# Mutational trials of a nanobody against Shewanella SprT

The target was protein SprT from Shewanella.

Target sequence: MPTHLTAQQIQQVHSKLEADYQKADAYFNQQFPRPELALTLRGKSAGTAHLQLNKIRLNPVLLKENFDAFIEHVIPHEVSHLLAYQLYGKVRPHGREWQSIMLKVFGQQPSTTHQLDIRSVQGKMFNYQCGCGVVPLTIRRHNKVVRGETKYRCRRCSETLAISDN

Starting nanobody (VHH), numbered sequentially along the chain: QVQLQESGGGLVQPGGSLRLSCAASGTGAKVNAMGWYRQAPGKERELVASILAKGNINYAESVEGRFTISRDNVKNTLYLQMNSLKPEDTAMYYCRDIITNSWGQGTQVTVSS

Folding the sequences together gives this model.
């Protein structure tokens, strides 16, 4: 794990998860099983709820960079999926059941999109050009070009890509 | 809405058994997420046992090992098998649909020598 979440930040995530479940327990006047929590999600997604496993996976890179948004929004979003599954069984992921839990238990307007800063997981892009126009390359590919280790070609015109000044 | 009807309460000696039933009826009646609760005189209503849509079961510590919650999704009926009853189990027992927060009228269980 290259991400440097502090022990305090990890504890805050676990504490928020438990707090959200305590809200649900109180609202429904019965105790829900607590999920496994893992910081193993990769890519552009903030989190996922694994219904049959009763498990939440969070993206540790996005969590580090968007900590307050994860605490306030991402965790209750994923918890609501698990709660809906346990109360209703299989339902539409963001259907009426999930929306009701978000609003009534967590006091949040149900939204299916997260407005997170994902620039670090998108990767820095470097503009290259050919006769077709601009082709962005990842930092990994850009570094190989700069060191002279490889050249990349446009998939449409087969021209060798050259770095752009723009 | 969902209507709930409990039955099976009564007077029983310590160490005895009772089986409570809760029939669910009405538009959209299901026994997906259900609970048994009880209220003794002068006390707050407390959870006894619950069963969720995917079969997760929860028991109060005081009844674990003695009581068994179950359901029949075809008959829309919830059950509570109560064994090894103690005077402390004396209470009004209520069936609840956790999703709709619907309650039955209750059935009295009295454990007395």
């Amino acid at each position: 794990m290259p991400t440097h979440l502090t022990a305090q930040q990890i504890q805050q995530v676990h504490s928020k998860l438990e707090a959200d479940y305590q809200k649900a327990d109180a609202y429904f006047n019965q105790q829900f099983p607590r999920p496994e929590l893992a910081l193993t999600l990769r890519g552009k997604s903030a989190g996922t709820a694994h219904l049959q496993l009763n498990k939440i996976r969070l993206n540790p890179v996005l969590l580090k960079e968007n900590f307050d948004a994860f605490i306030e929004h991402v965790i209750p979003h994923e918890v609501s999926h698990l709660l809906a599954y346990q109360l209703y069984g299989k339902v539409r992921p963001h259907g009426r059941e999930w929306q009701s839990i978000m609003l009534k238990v967590f006091g949040q307007q149900p939204s299916t999109t997260h407005q997170l800063d994902i620039r670090s997981v998108q990767g820095k892009m470097f503009n290259y050009q050919c006769g077709c126009g601009v082709v962005p390359l990842t930092i990994r590919r850009h570094n190989k070009v700069v060191r002279g280790e490889t050249k990349y070609r446009c998939r449409r015109c087969s021209e060798t890509l050259a770095i752009s000044d723009n | 809405q969902v209507q709930l009807q409990e039955s099976g309460g009564g007077l029983v000696q310590p160490g005895g058994s009772l089986r409570l039933s809760c029939a669910a009826s009405g538009t959209g009646a299901k026994v997906n997420a259900m609970g048994w609760y009880r209220q003794a005189p002068g006390k707050e209503r407390e959870l006894v046992a619950s069963i969720l849509a995917k079969g997760n079961i929860n028991y109060a510590e005081s009844v674990e090992g003695r009581f068994t919650i179950s359901r029949d999704n075809v008959k829309n009926t919830l059950y509570l098998q109560m064994n090894s009853l103690k005077p402390e189990d004396t209470a009004m027992y209520y069936c609840r649909d956790i999703i709709t927060n619907s309650w039955g009228q209750g059935t009295q269980v009295t454990v007395s020598s």

All structures and binding outcomes described here were predicted by computer, and none was measured.

## Trial 1: Asn58Asp

Asn58Asp, in the nanobody's CDR2, was predicted to be severely damaging. Asn58 had rested against target Gln31, whereas the mutant could not be placed reliably on the target. Aspartate keeps the shape of asparagine but exchanges a hydrogen-bond donor for a negative charge, which may be poorly accommodated beside this target loop. The starting design remained the parent sequence.

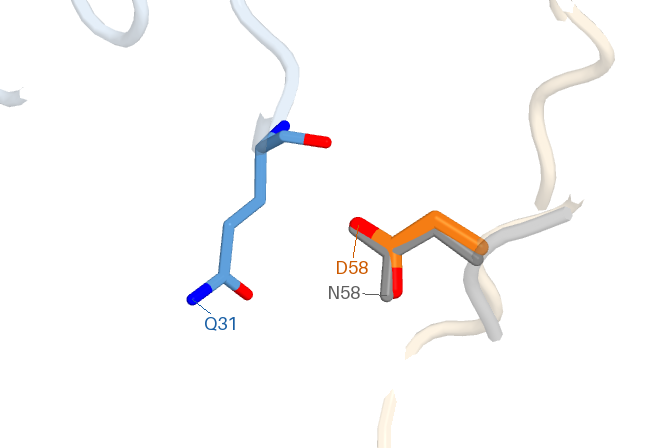
Asn58Asp beside Gln31, with the old side chain in gray, the new one in orange and target residues in blue. In every panel, a dashed line is a polar contact in that particular model; a bond that most other predictions lack is treated as absent in the text.

## Trial 2: Arg96Gln

With Arg96Gln in CDR3, predicted binding was greatly reduced. Arg96 had formed a hydrogen bond to the backbone of target Phe28, and no dependable complex emerged after its replacement. Glutamine can also donate hydrogen bonds, but it is shorter and uncharged, so arginine's reach or charge was probably needed. The mutation was discarded.

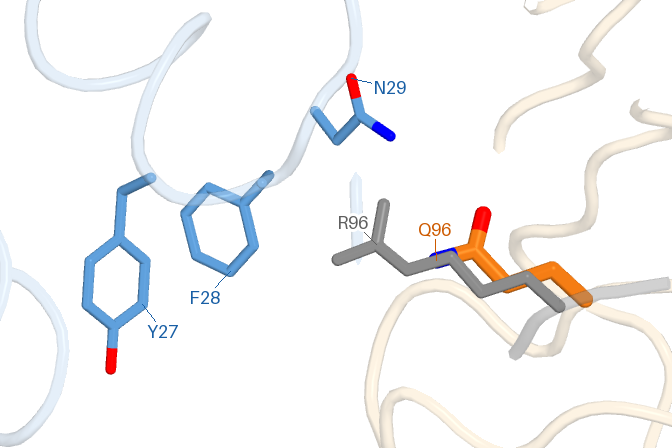
Arg96Gln with target Tyr27, Phe28 and Asn29.

## Trial 3: Asn32Leu

The CDR1 mutation Asn32Leu improved predicted binding. Asn32 had only grazed target Leu87 and Tyr88, while leucine settled against Tyr88. Nanobody Lys54 also gained a contact with target Gly89. A nonpolar side chain plausibly suited this hydrophobic helix end better than an amide did. The mutant became the parent sequence.

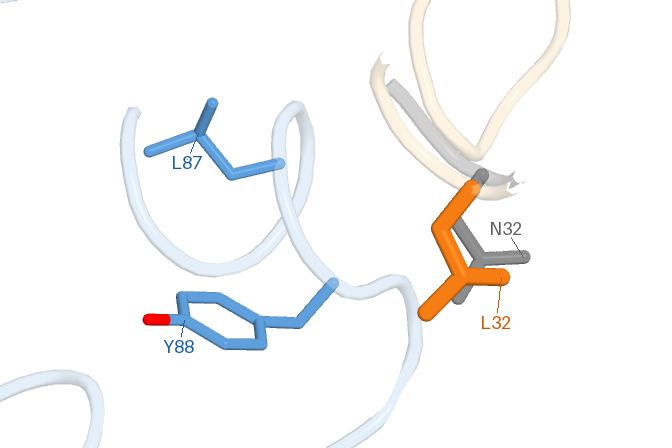
Asn32Leu with target Leu87 and Tyr88.

## Trial 4: Leu52Glu

Leu52Glu, in CDR2, sharply reduced predicted binding. Leu52 had lain against target Phe32 and Gln86, bridging a loop and a helix, but the mutant had no well-defined binding position. Burying a carboxylate beside a phenyl ring would cost hydration with little in return, which may explain the loss. Leucine was retained.

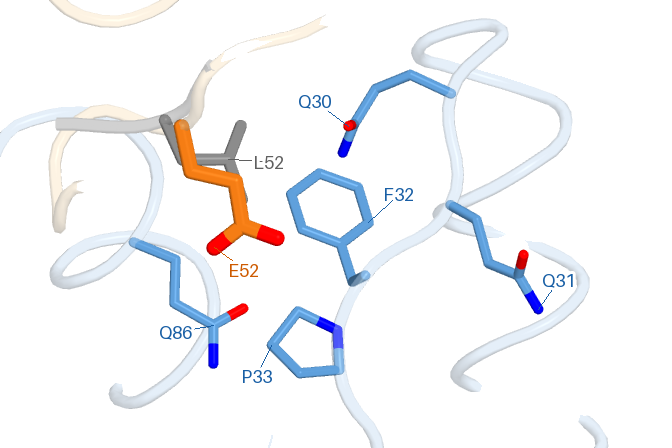
Leu52Glu, overlaid on the parent's pose, with target Gln30, Gln31, Phe32, Pro33 and Gln86.

## Trial 5: Lys54Ser

Lys54Ser, also in CDR2, was predicted to be advantageous. Lys54 had touched target Tyr85 and Gly89. Serine kept the Tyr85 contact, gave up Gly89 and engaged Gln86, both through its side-chain hydrogen bonding and through a backbone-to-backbone hydrogen bond. The small polar residue probably let the loop sit closer to the helix, outweighing a lost contact between nanobody Ala53 and target Leu87. Ser54 joined Leu32 in the parent sequence.

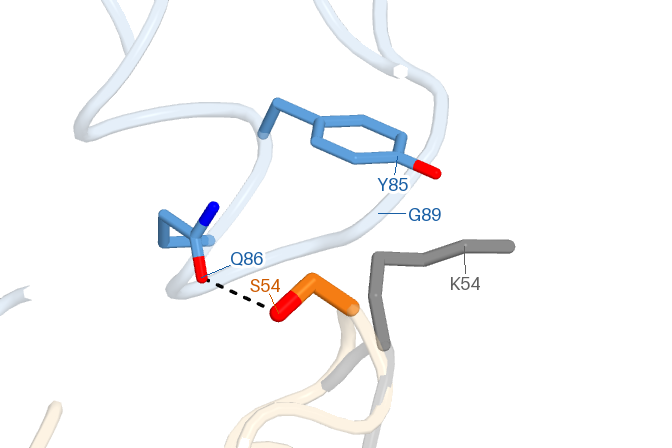
Lys54Ser with target Tyr85, Gln86 and Gly89.

## Trial 6: Asn56Tyr

Predicted binding was improved by Asn56Tyr in CDR2. Both residues contacted target Pro33, so the gain did not come from a new partner. Aromatic rings stack well against proline, and tyrosine may have covered it more effectively than the small amide. The mutation was carried forward with Leu32 and Ser54.

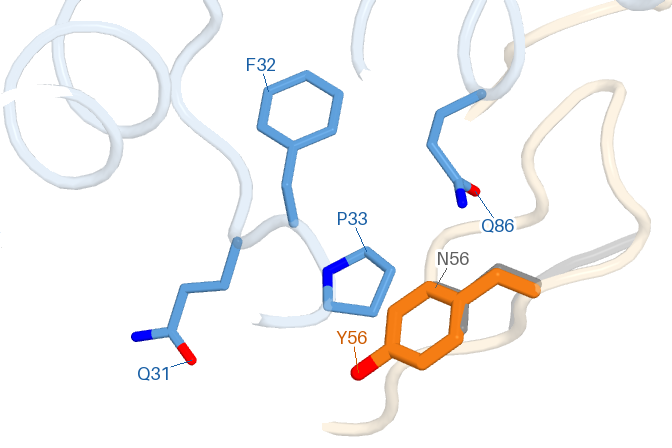
Asn56Tyr with target Gln31, Phe32, Pro33 and Gln86.

## Trial 7: Ser50Arg

The CDR2 mutation Ser50Arg was predicted to be highly damaging. Ser50 had hydrogen-bonded to target Gln30; arginine merely leaned on that residue and bonded to the backbone of Gln31 instead. Elsewhere, framework Tyr37 lost its hydrogen bond to the backbone of target Asn29, and nanobody Ile98 lost contact with target Phe28. The bulky side chain appeared to disturb the surrounding fit at a cost its new bond could not repay. The parent sequence was kept.

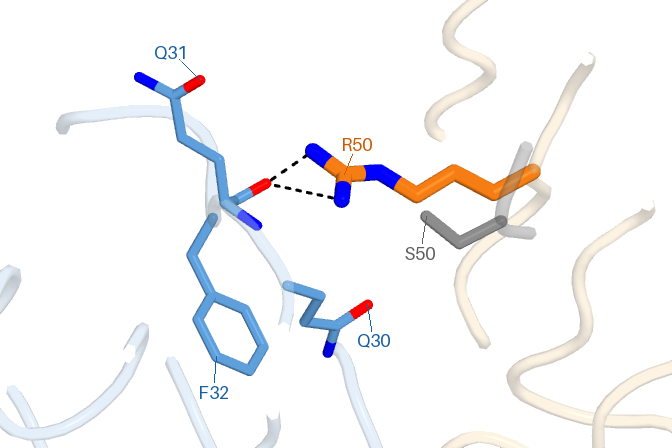
Ser50Arg with target Gln30, Gln31 and Phe32.

## Trial 8: Tyr56Val

Tyr56Val reduced predicted binding. Valine still touched target Pro33, but it offers a smaller surface and no flat ring. Hydrophobic character alone therefore seemed unable to reproduce the benefit of tyrosine, which stayed in the parent sequence.

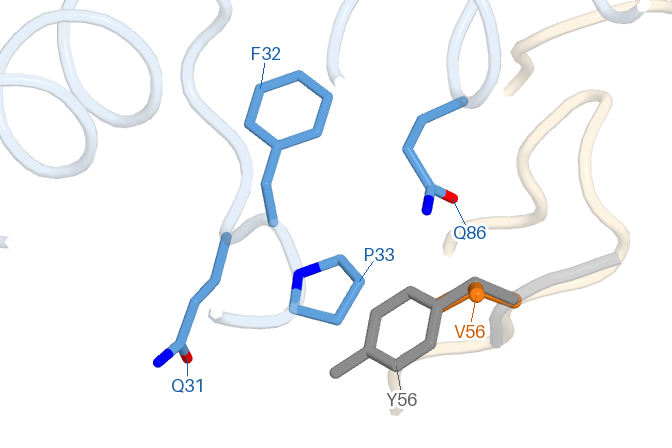
Tyr56Val with target Gln31, Phe32, Pro33 and Gln86.

## Trial 9: Leu52Phe

Leu52Phe was predicted to be tolerated, with little change either way. Like leucine in the current parent, phenylalanine contacted target Gln30, Phe32 and Gln86. New hydrogen bonds ran from nanobody Tyr37 to target Gln30 and from nanobody Asn58 to the backbone of target Gln31, yet brought no net advantage. The site evidently had room for a larger nonpolar residue. The mutation was not adopted.

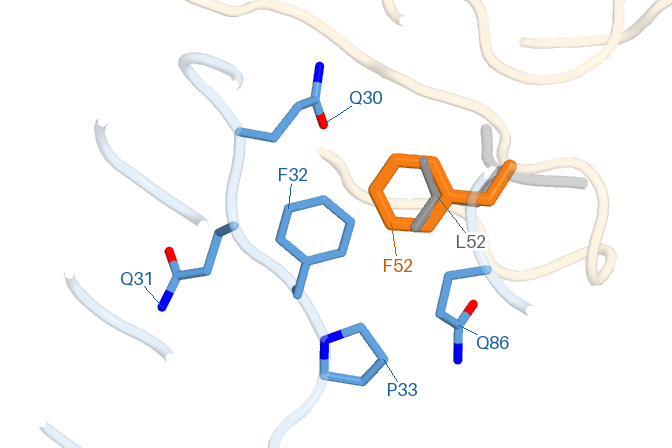
Leu52Phe with target Gln30, Gln31, Phe32, Pro33 and Gln86.

## Trial 10: Leu52Arg

Predicted binding fell steeply with Leu52Arg. Leucine had fitted among target Gln30, Phe32 and Gln86, whereas the arginine mutant yielded no trustworthy arrangement. Both charge signs had now been damaging here while phenylalanine was accepted, suggesting a need for a nonpolar side chain. The parent sequence kept Leu52.

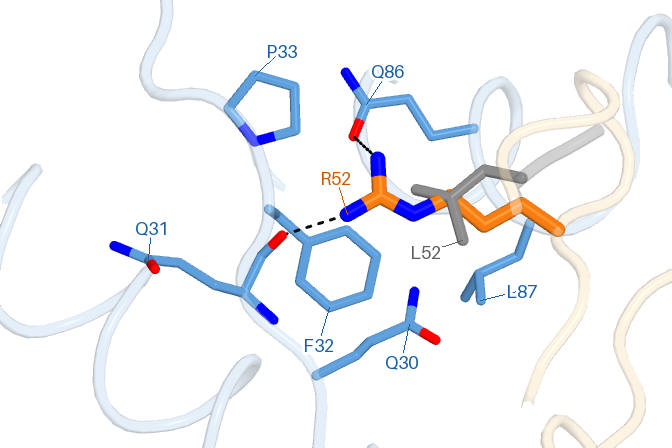
Leu52Arg with target Gln30, Gln31, Phe32, Pro33, Gln86 and Leu87.

## Trial 11: Tyr56Phe

Tyr56Phe left predicted binding essentially unchanged. The contact with target Pro33 survived removal of the hydroxyl group. Given the poorer results with asparagine and valine, this pointed to the aromatic ring as the useful feature. Tyr56 was retained.

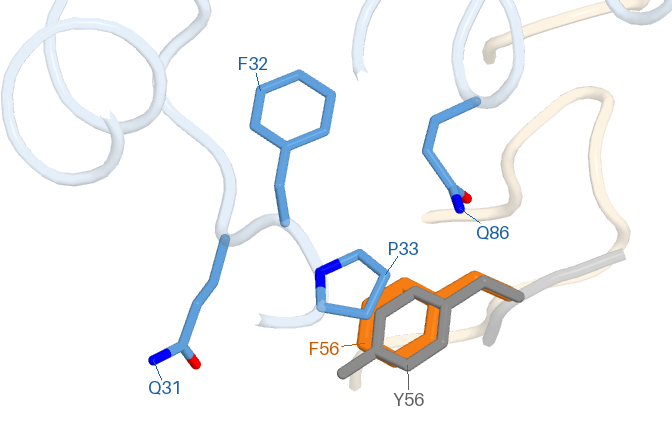
Tyr56Phe with target Gln31, Phe32, Pro33 and Gln86.

## Trial 12: Ile99Met

In CDR3, Ile99Met was predicted to be damaging. Methionine contacted target Leu87 and Tyr88 just as isoleucine had, so the contacts did not explain the decline. The stiffer, branched isoleucine may fit this hydrophobic patch better than a flexible chain does. The mutation was dropped.

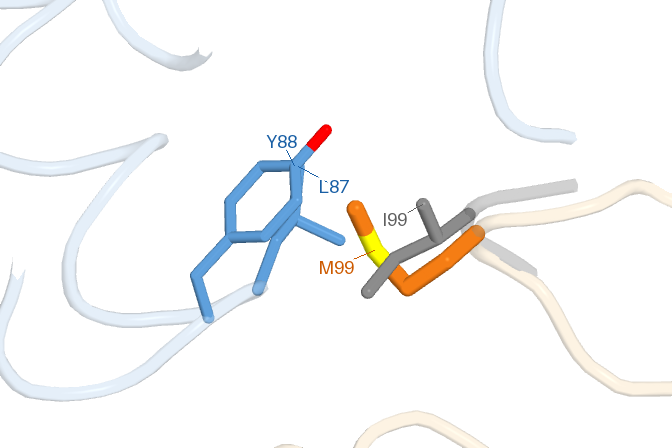
Ile99Met with target Leu87 and Tyr88.

## Trial 13: Ile98Arg

Ile98Arg, at the adjacent CDR3 position, caused a large reduction in predicted binding. Ile98 had nestled against target Phe28 and Gln30, and the mutant's placement on the target was uncertain. A long, charged side chain was probably a poor substitute for compact nonpolar surface beside Phe28. The parent sequence was unchanged.

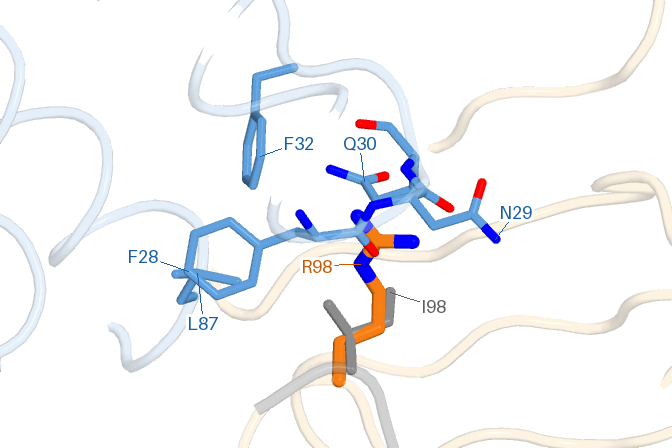
Ile98Arg, overlaid on the parent's pose, with target Phe28, Asn29, Gln30, Phe32 and Leu87.

## Trial 14: Ile98Gln

Ile98Gln reduced predicted binding, though less severely than arginine had. Glutamine only brushed target Phe28 and Gln30, where isoleucine had made close contact. The two substitutions together suggested that this position relied on hydrophobic packing, which even a neutral polar residue supplied poorly. Ile98 was kept.

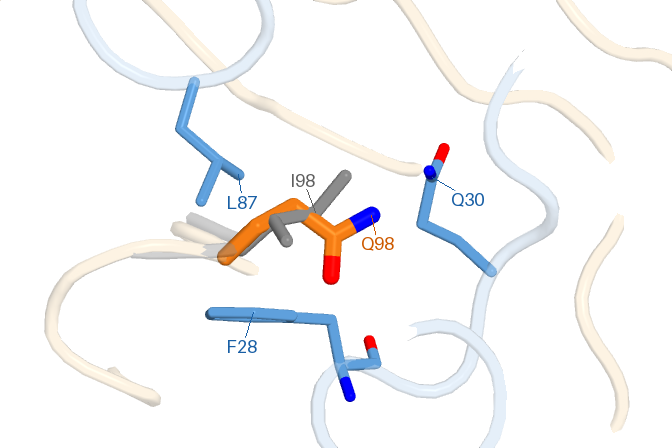
Ile98Gln with target Phe28, Gln30 and Leu87.

## Trial 15: Leu52Gln

Leu52Gln was predicted to be strongly damaging. In place of the complex in which leucine met target Gln30, Phe32 and Gln86, no convincing binding mode was found. Because glutamine is neutral, charge alone could not account for the losses at this position; the likelier common cause was removal of nonpolar surface beside Phe32. The mutation was rejected.

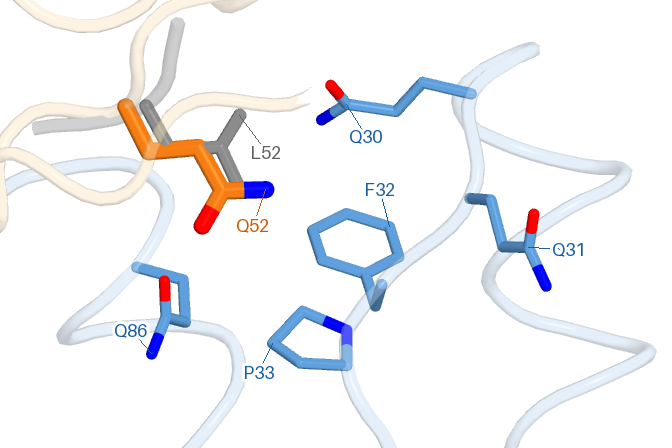
Leu52Gln with target Gln30, Gln31, Phe32, Pro33 and Gln86.

## Trial 16: Ala53Glu

With Ala53Glu in CDR2, predicted binding was about the same. Glutamate preserved alanine's backbone hydrogen bond to target Gln86 and its contact with Tyr88, while exchanging Leu87 for Gly89. Nanobody Leu32 also regained contact with target Tyr88. The position may act mainly through its backbone, leaving room for a different side chain. The mutation was not carried forward.

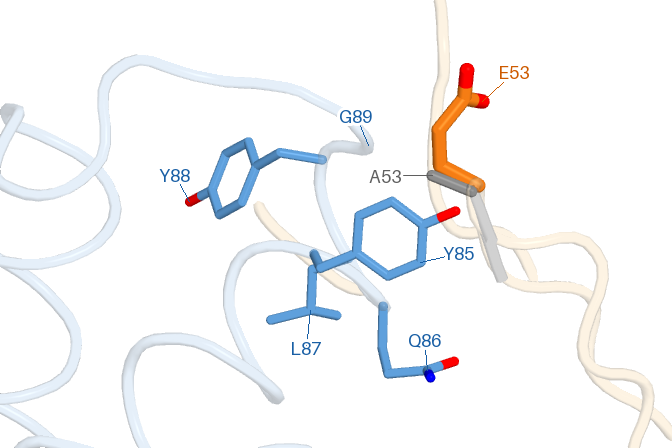
Ala53Glu with target Tyr85, Gln86, Leu87, Tyr88 and Gly89.

## Final design and preferences of the target

The best design was the parent sequence established in trial 6, carrying Asn32Leu, Lys54Ser and Asn56Tyr. Its predicted binding was greatly improved over the start, and its interface was modelled with confidence.

Final sequence: QVQLQESGGGLVQPGGSLRLSCAASGTGAKVLAMGWYRQAPGKERELVASILASGYINYAESVEGRFTISRDNVKNTLYLQMNSLKPEDTAMYYCRDIITNSWGQGTQVTVSS

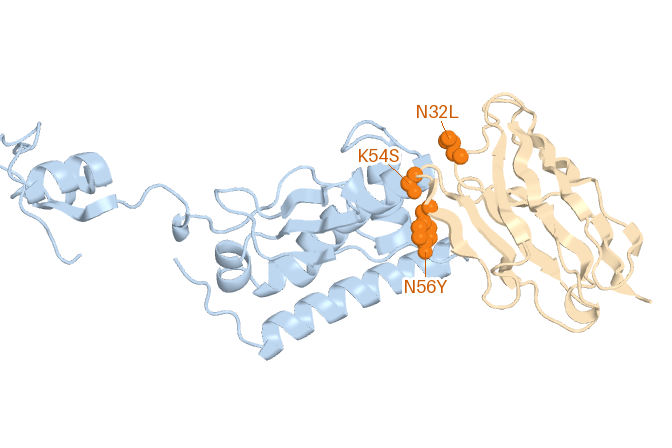
The final complex, with the target in pale blue, the nanobody in pale orange and side chains that differ from the start as orange spheres.

The modelled nanobody gripped two target segments, Phe28 to Pro33 and the helix end from Tyr85 to Tyr88. The predictions favored nonpolar residues at the center: leucine or phenylalanine at nanobody position 52 against target Phe32, Ile98 against Phe28, and Ile99 against Leu87 and Tyr88. Position 56 preferred an aromatic ring against target Pro33. Leucine was favored over asparagine at position 32, although its contact with target Tyr88 came and went between models.

The favored hydrogen bonds came from nanobody Ser50 to target Gln30, Arg96 to the Phe28 backbone, and Ser54 and the backbone of residue 53 to Gln86. Nanobody Ala33, Tyr37 and Leu47 also met the target but were never varied.

The predictions argued against charged or polar residues at nanobody positions 52 and 98, bulky arginine at 50, valine at 56, aspartate at 58, glutamine at 96 and methionine at 99. Among the charges introduced, only glutamate at 53 was tolerated.